How does a binder grip a surface where nonpolar side chains, charges and exposed backbone lie side by side? Covering the nonpolar groups is generally favorable, but polar groups that lose their water need new partners. Our target, a phage protein from Gammaproteobacteria, poses this problem at a site built from helices and loops.

Target sequence: MSTAINDVIAERQRQHSVKGYSTQHDDTYVGNELAAAAISYIEPMEAENYWPADWHDGCFKPKDYRRNLVKAAALLLAEIERLDRAQGGDDA

The starting design, a helical minibinder of 94 residues: PLLSPEEVLREIEEFLEEFEGEVLNYIGAASIQYQIRMRVEPYMSSEIREKFDEGLDEVYEELLKEISKNGGKISSEEAAEIFLKEYRKALAKV

Computed backbone of the complex, before any changes:
């Protein structure tokens, strides 16, 4: 079983259950905030240009590059899931 | 080649000397912290990296505390004091 895939799944679950990154909360992100946060972790030196303005800044805690990529991948999964719900539902 | 804890701290100090006269928000300070990591990461042993990560956790906590106290801002000099204080403390445990 791939360690990378398992790490991303675990991080996605952690974000969903622990930090208030619920499905309902994610559905408020109509401005691509999840993707912008992912970009911030991929390239922390650009984070001032991408970290969502309405998010708590202290949630942004870049670590080593591999861990940052795991966090970014989990955020991108959350964005894809948001888009899937938006397409499959009668509301946004 | 790998550096000693003292040599890692010296690299951090030299890097931070280039950041004078700026006012940062938390995101900007976190970006500078990551630049520190990029500078020293190739030279850290596993043991030093572990202690660096412990210091990093304290850096983020202290940055948030100081920035909250200062209305969302921190000078580059104040941020550097936090970085050096926490990394010196953490790396002394190596």
């Amino acid at each position: 079983m791939s360690t990378a895939i398992n790490d991303v799944i675990a991080e996605r679950q952690r974000q969903h259950s622990v930090k208030g990154y619920s499905t309902q909360h994610d559905d408020t992100y109509v401005g691509n905030e999840l993707a912008a946060a992912a970009i911030s972790y991929i390239e922390p030196m650009e984070a001032e240009n991408y970290w969502p303005a309405d998010w708590h800044d202290g949630c942004f805690k870049p670590k080593d590059y591999r861990r940052n990529l795991v966090k970014a991948a989990a955020l991108l999964l959350a964005e894809i899931e948001r888009l899937d719900r938006a397409q499959g539902g009668d509301d946004a | 080649p790998l550096l000693s804890p003292e040599e890692v701290l010296r690299e951090i100090e030299e890097f931070l000397e280039e950041f004078e006269g700026e006012v940062l928000n938390y995101i900007g300070a976190a970006s500078i912290q990551y630049q520190i990591r990029m500078r020293v990461e190739p030279y850290m042993s596993s043991e030093i990296r572990e202690k660096f990560d412990e210091g990093l956790d304290e850096v983020y906590e202290e940055l948030l505390k100081e920035i909250s106290k200062n209305g969302g801002k921190i000078s580059s000099e104040e941020a550097a004091e936090i970085f050096l204080k926490e990394y010196r403390k953490a790396l002394a445990k190596v």

All structures are models, and whether a change helps or hurts binding is a computed prediction that no measurement has checked.

The binder meets the target with its second helix, from Y26 to R37, and its third, from L56 to L64. Each variant is made from, and compared with, the best design so far, which we call the reference. Mutations always refer to the binder.

The first variant carries R37→L and Y60→S, and it ranks far lower than the starting design. Leucine preserves the arginine's contacts with target K63 and D64. Serine, however, gives up the tyrosine's packing against target K61 and P62 and its hydrogen bond to the P62 backbone, while binder Y26 loses hold of target F60. These losses point to position 60, although a double mutant cannot settle the matter.

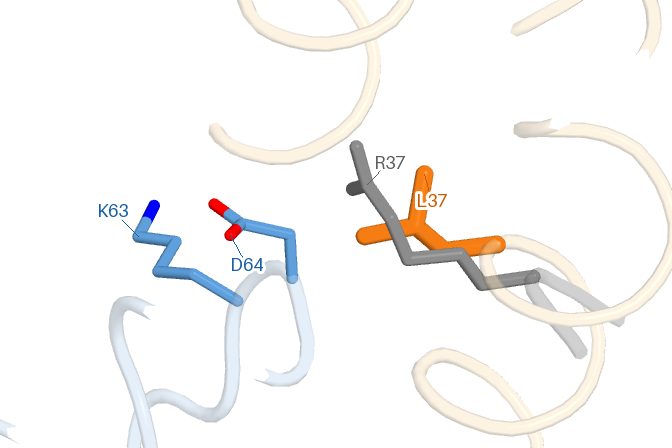
R37→L beside target K63 and D64, with the old side chain in gray, the new one in orange and target residues in blue. Each close-up shows one of several predicted models, with close polar atoms joined by dashes; the description keeps to bonds found in a majority of the models.

With L56→E and L64→A, both on the third helix, predicted affinity is about the same. Glutamate still lies against target K63 and adds a salt bridge to it, while alanine no longer reaches target G58. A gain and a loss may cancel, or both may be small. The starting design remains the reference.

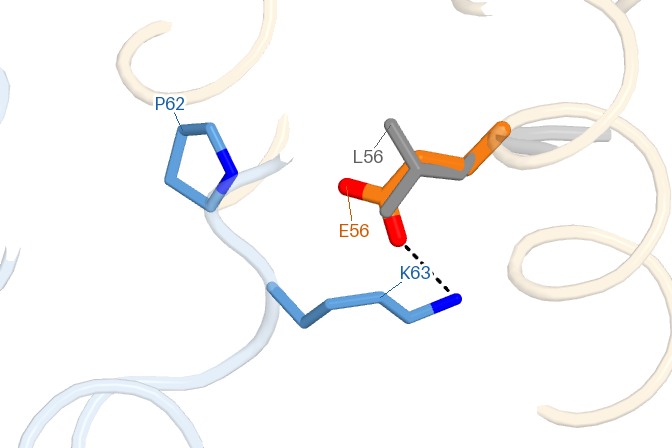
L56→E with target P62 and K63.

Y34→Q together with L56→W ranks lower. Glutamine keeps contact with target P44, reaches P62 and hydrogen bonds to the K63 backbone. Tryptophan rests against target P62 and K63 and bonds to the P62 backbone. The added contacts do not explain the drop, a reminder that a busier interface need not be a better one.

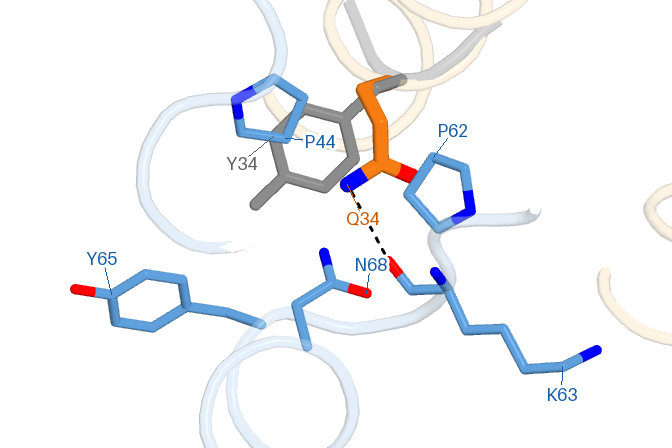
Y34→Q among target P44, P62, K63, Y65 and N68.

Next come R37→A and D57→Y, for which predicted affinity is lower. Alanine loses contact with target K63 and D64, and tyrosine trades a salt bridge to target K63 for packing along K61 and K63. Binder D53 takes over the ion pairing, but binder S31 loses its hydrogen bond to target P44. Either mutation could be responsible.

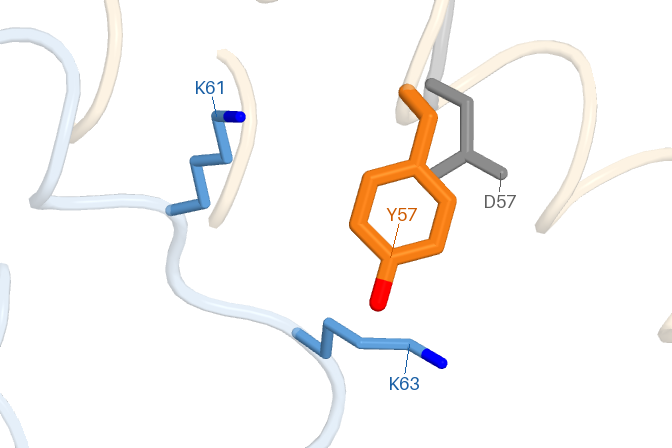
Binder D57→Y with target K61 and K63.

A variant combining I27→G and R37→Q ranks far lower. It cannot be placed reliably on the target, so we reason from the reference, where I27 nestles among target A47, E48, W51, D57 and F60. Glycine leaves nothing to fill that space and also tends to destabilize helices. It is a plausible culprit, though losing the arginine may contribute.

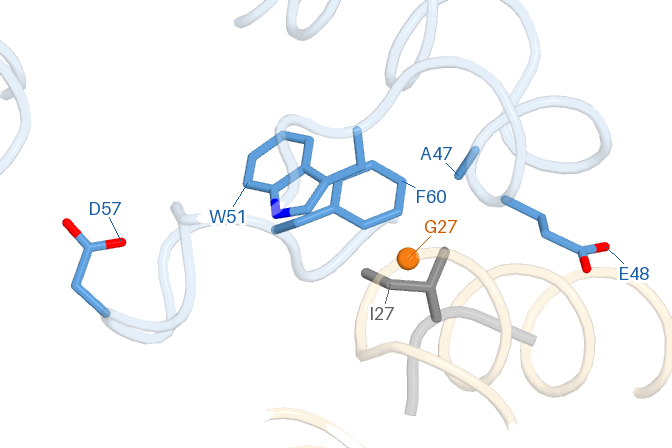
I27→G with target A47, E48, W51, D57 and F60.

S31→I paired with Y60→L ranks higher. Isoleucine exchanges serine's hydrogen bond to the target P44 backbone for packing against P44, M45 and A47, a nonpolar patch that should suit it. Leucine 60 retains only target K61, but binder Q33 now bonds to the target P62 backbone in the tyrosine's place, which may soften that loss. Both mutations pass into the new reference.

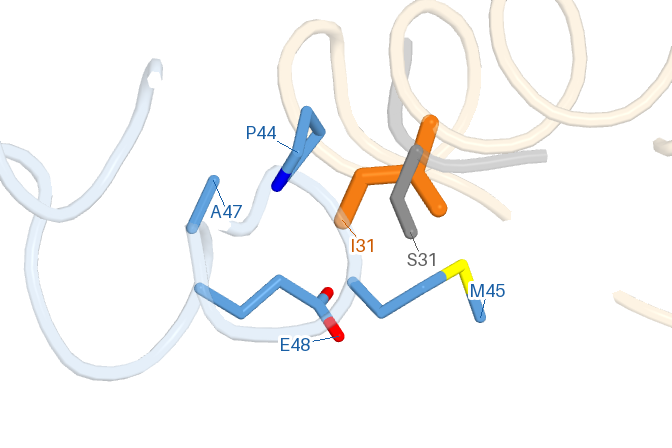
S31→I with target P44, M45, A47 and E48.

On this background, A30→Y and Q33→V give a far lower predicted affinity, with no dependable model of the complex. In the reference, the small A30 sits against target F60 and P62, where a tyrosine ring may not fit. Valine, meanwhile, has no side-chain donor to replace glutamine's hydrogen bond to target P62.

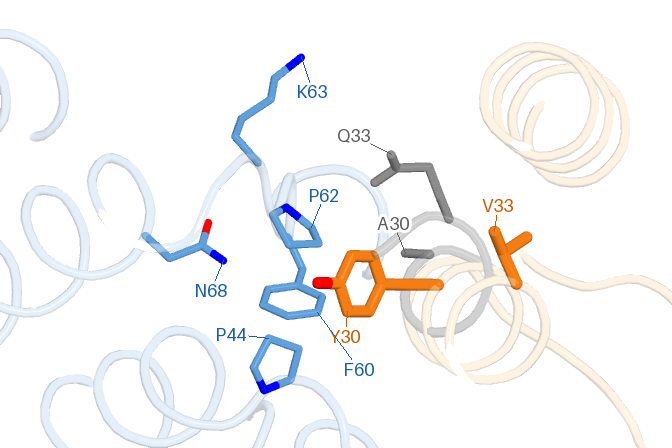
A30→Y and Q33→V with target P44, F60, P62, K63 and N68.

The variant with Y34→Q and R37→E ranks far lower, and its position on the target is uncertain. It removes a ring that covers target P44 and P62, and puts an acid where arginine lay against target D64. Lost packing and charge repulsion are reasonable guesses, drawn from the old contacts alone.

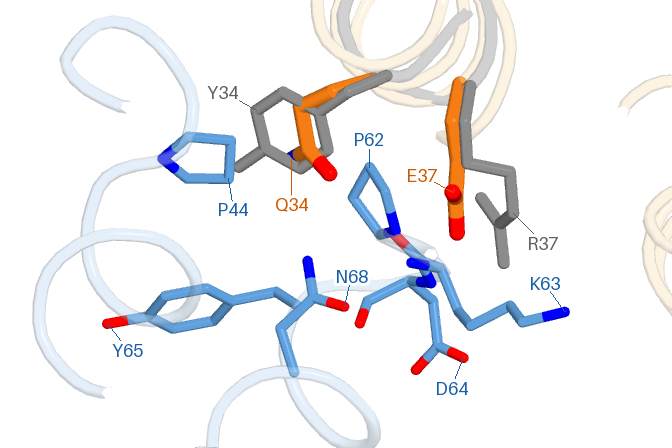
Y34→Q and R37→E, laid onto the reference's pose, near target P44, P62, K63 and D64.

With L56→I and L64→N, predicted affinity is higher. Isoleucine lies against target K63 as leucine did, and asparagine only grazes target G58. The contacts offer no clear explanation, although a polar residue may be more comfortable than leucine at a lightly engaged position. This variant becomes the reference.

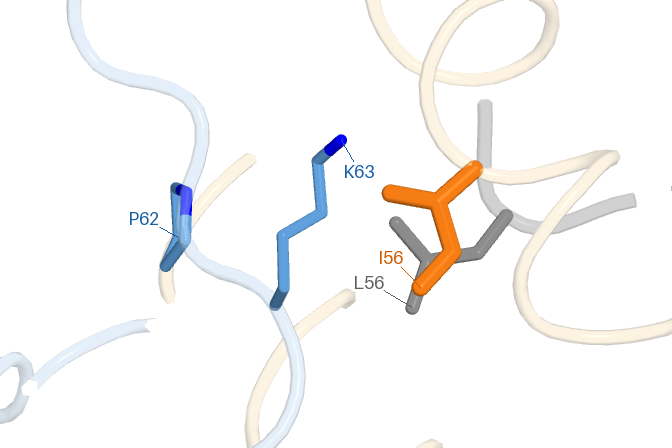
L56→I with target P62 and K63.

Now take I27→L with L60→Y, which restores the original tyrosine: the variant ranks higher. Leucine 27 gives up target A47 but stays against E48, W51, D57 and F60. Tyrosine regains its packing and backbone hydrogen bond at target P62. Nearby, binder N64 bonds to the target G58 backbone, and binder Y26 shifts from target F60 to H56. A better hold on this stretch of backbone may account for the gain, but neither mutation is tested alone. Both are carried forward in the reference.

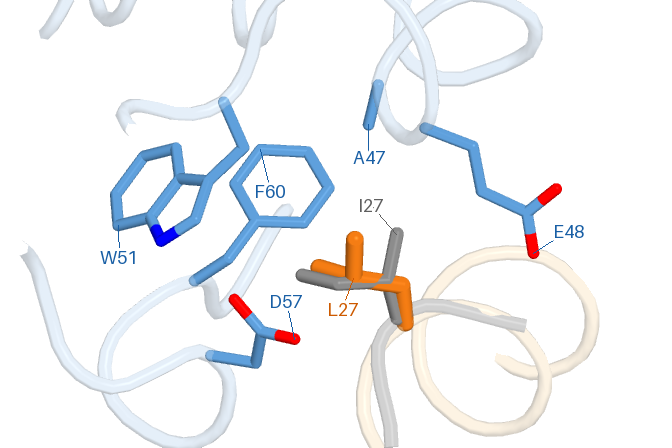
I27→L among target A47, E48, W51, D57 and F60.

L27→K with D53→E ranks far lower. Lysine forms a salt bridge with target E48 but loses F60, and it brings a charge close to the target's W51 ring. Glutamate 53 remains near the like charge of target D64, while binder I56 loses contact with target K63. The new ion pair apparently cannot make up for the lost packing.

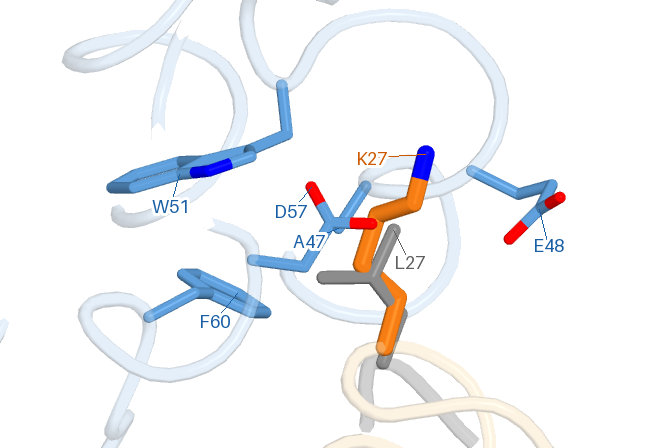
L27→K with target A47, E48, W51, D57 and F60.

Two neighboring mutations on the second helix, Q33→F and Y34→S, leave predicted affinity far lower. Phenylalanine gives up the hydrogen bond to the target P62 backbone and finds no lasting contact of its own. Serine still touches target P44 but falls short of P62. Binder Y26 gains backbone bonds to target G58 and F60, yet loosening the hold on P62 seems to matter more.

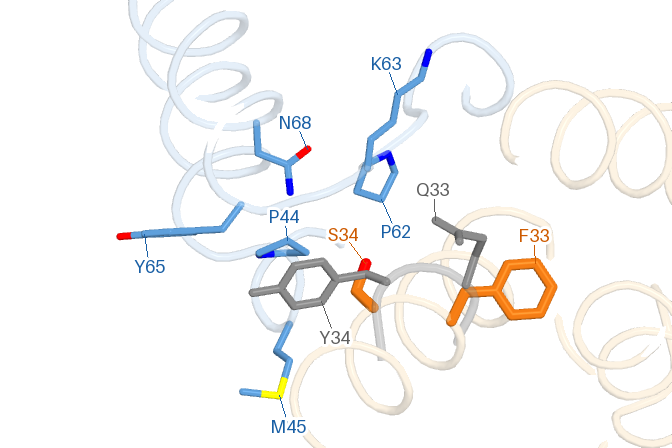
Q33→F and Y34→S near target P44, M45, P62 and K63.

Combining L27→M with A30→K gives a variant that ranks far lower. Methionine keeps all of leucine's partners and adds target A47. Lysine replaces alanine's packing against target F60 and P62 with hydrogen bonds to the G58 and F60 backbone. Suspicion falls mainly on position 30, where a long, charged side chain may prevent a close approach.

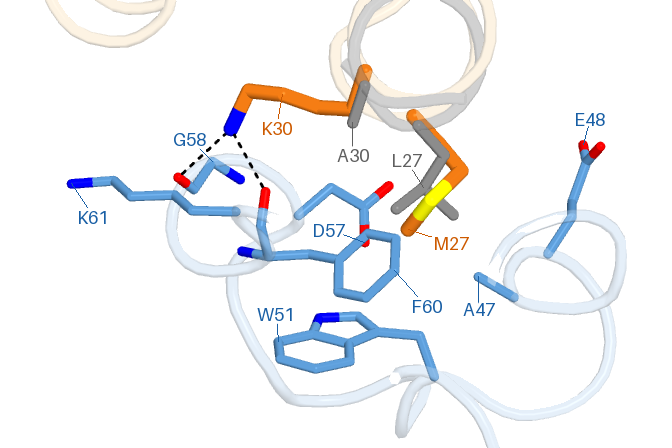
L27→M and A30→K with target A47, E48, W51, D57, G58 and F60.

When L27→K is paired with E6→K, predicted affinity is lower. Position 6, on the first helix, has no lasting contact with the target before or after, so this comes close to a test of position 27 alone. Lysine 27 pairs with both target E48 and D57, yet again loses F60. Salt bridges must repay the cost of stripping water from their charges, and here leucine's nonpolar contact seems worth more.

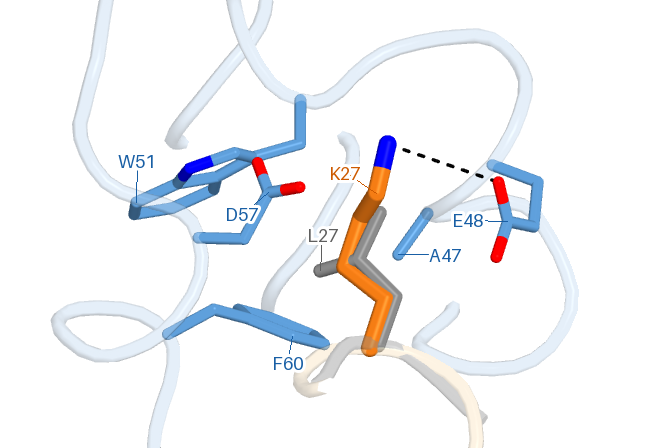
L27→K among target E48, W51, D57 and F60.

On the third helix, Y60→H with N64→K ranks far lower. Histidine keeps target K61 but neither touches P62 nor bonds to its backbone. Lysine leans on target G58 without asparagine's hydrogen bond. New salt bridges join binder D53 to target R67 and binder D57 to target K61, but they appear to be a poor exchange for the lost contacts.

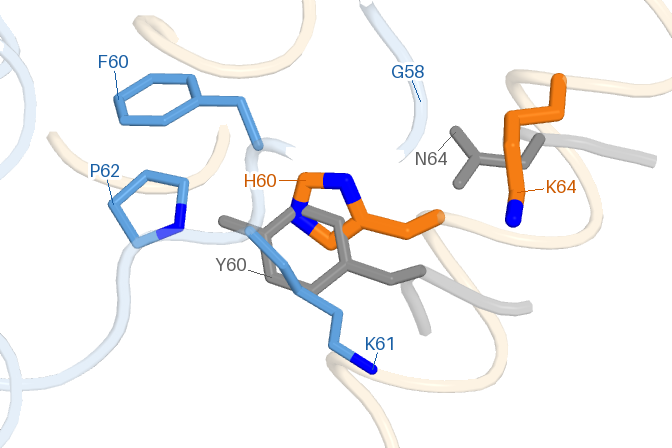
Y60→H and N64→K with target G58, F60, K61 and P62.

For Y26→W and Q35→E, predicted affinity is lower. Tryptophan bonds to the backbone of target D57 and F60 and trades H56 for K61, while binder N64 loses its bond to target G58. Glutamate stays against target M45. The larger ring may disturb its neighbor, or a charge may be unwelcome beside methionine; this pair cannot tell us which.

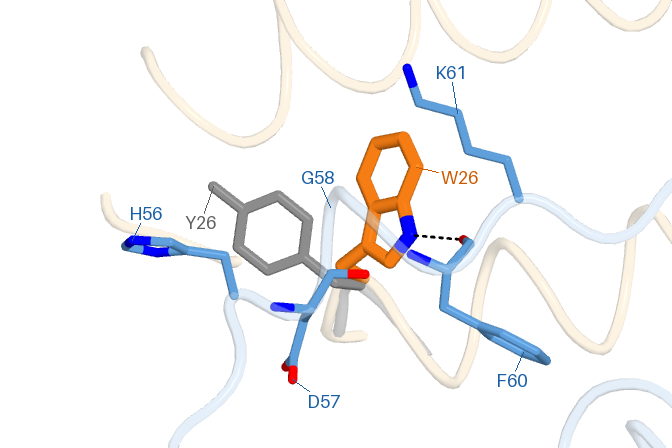
Y26→W with target H56, D57, G58, F60 and K61.

A variant with two methionines, Y34→M and I56→M, ranks lower. Both keep the old partners, and methionine 34 adds target K63. Elsewhere, however, binder A30 and Q33 both let go of target P62. Flexible side chains may support the surrounding interface less well than the ring and the branched chain they replace.

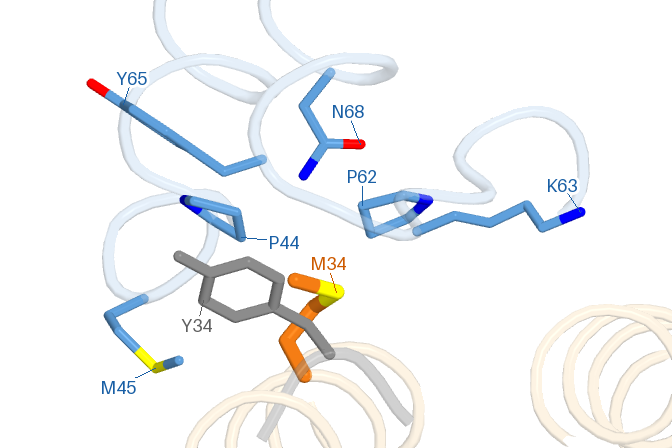
Y34→M near target P44, M45, P62 and K63.

L27→K and I56→S together give a far lower predicted affinity. Lysine once more trades target F60 for salt bridges to E48 and D57. Serine no longer reaches target K63, and binder A30 and Q33 lose target P62. The drop exceeds that seen when L27→K came with E6→K, suggesting that shortening residue 56 has a cost of its own.

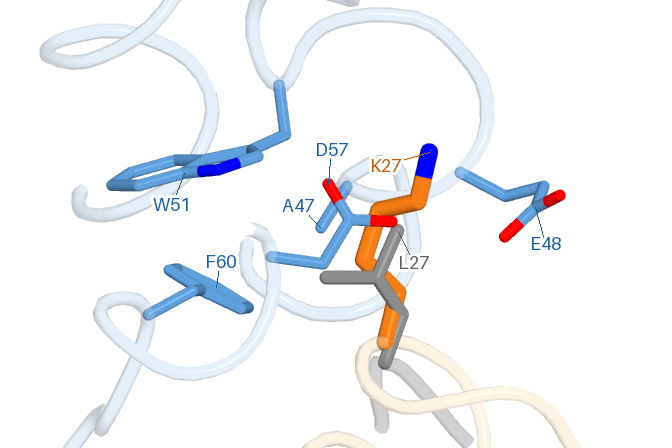
L27→K beside target A47, E48, W51, D57 and F60.

The pair L27→E and I31→R ranks far lower. Glutamate loses target F60 and sits near the like charge of target D57. Arginine stays on target M45 and gains a salt bridge to E48. Its share of the outcome cannot be separated, but charge of either sign now looks poorly suited to position 27.

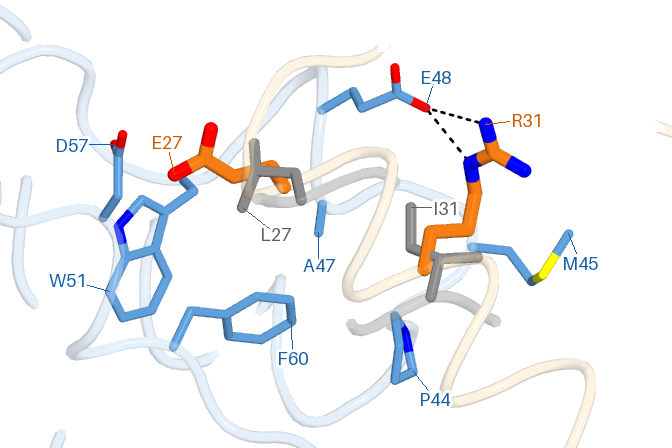
L27→E and I31→R with target M45, E48, W51, D57 and F60.

The best design overall is the reference established by I27→L and L60→Y. It differs from the start by I27→L, S31→I, L56→I and L64→N, ranks far higher than the starting design, and has a confidently modelled interface.

Final sequence: PLLSPEEVLREIEEFLEEFEGEVLNYLGAAIIQYQIRMRVEPYMSSEIREKFDEGIDEVYEELNKEISKNGGKISSEEAAEIFLKEYRKALAKV

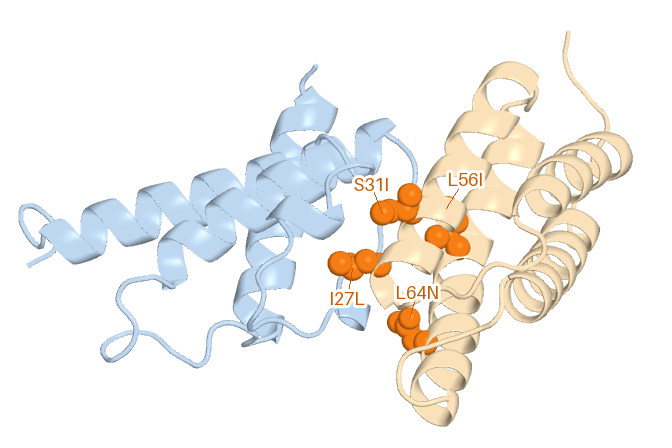
The final complex, with the target in pale blue, the binder in pale orange and the side chains that differ from the start as orange spheres.

What does this target want? On the binder's second helix, the predictions favor a branched nonpolar residue at 27 against target W51 and F60, a small one at 30 against target F60 and P62, and isoleucine at 31 on target M45. They favor tyrosines at binder positions 26, 34 and 60, and neutral hydrogen bond partners for the exposed backbone: binder Q33 and Y60 for target P62, and binder N64 for target G58. Around target K63 and D64, they favor keeping binder R37, I56 and D57.

Because mutations came in pairs, these preferences are inferences. They argue against charge or glycine at binder position 27, bulk at 30, loss of the ring at 34, and smaller polar residues at 60. Above all, the predictions favor preserving close packing on target F60 and P62 over trading it for additional salt bridges.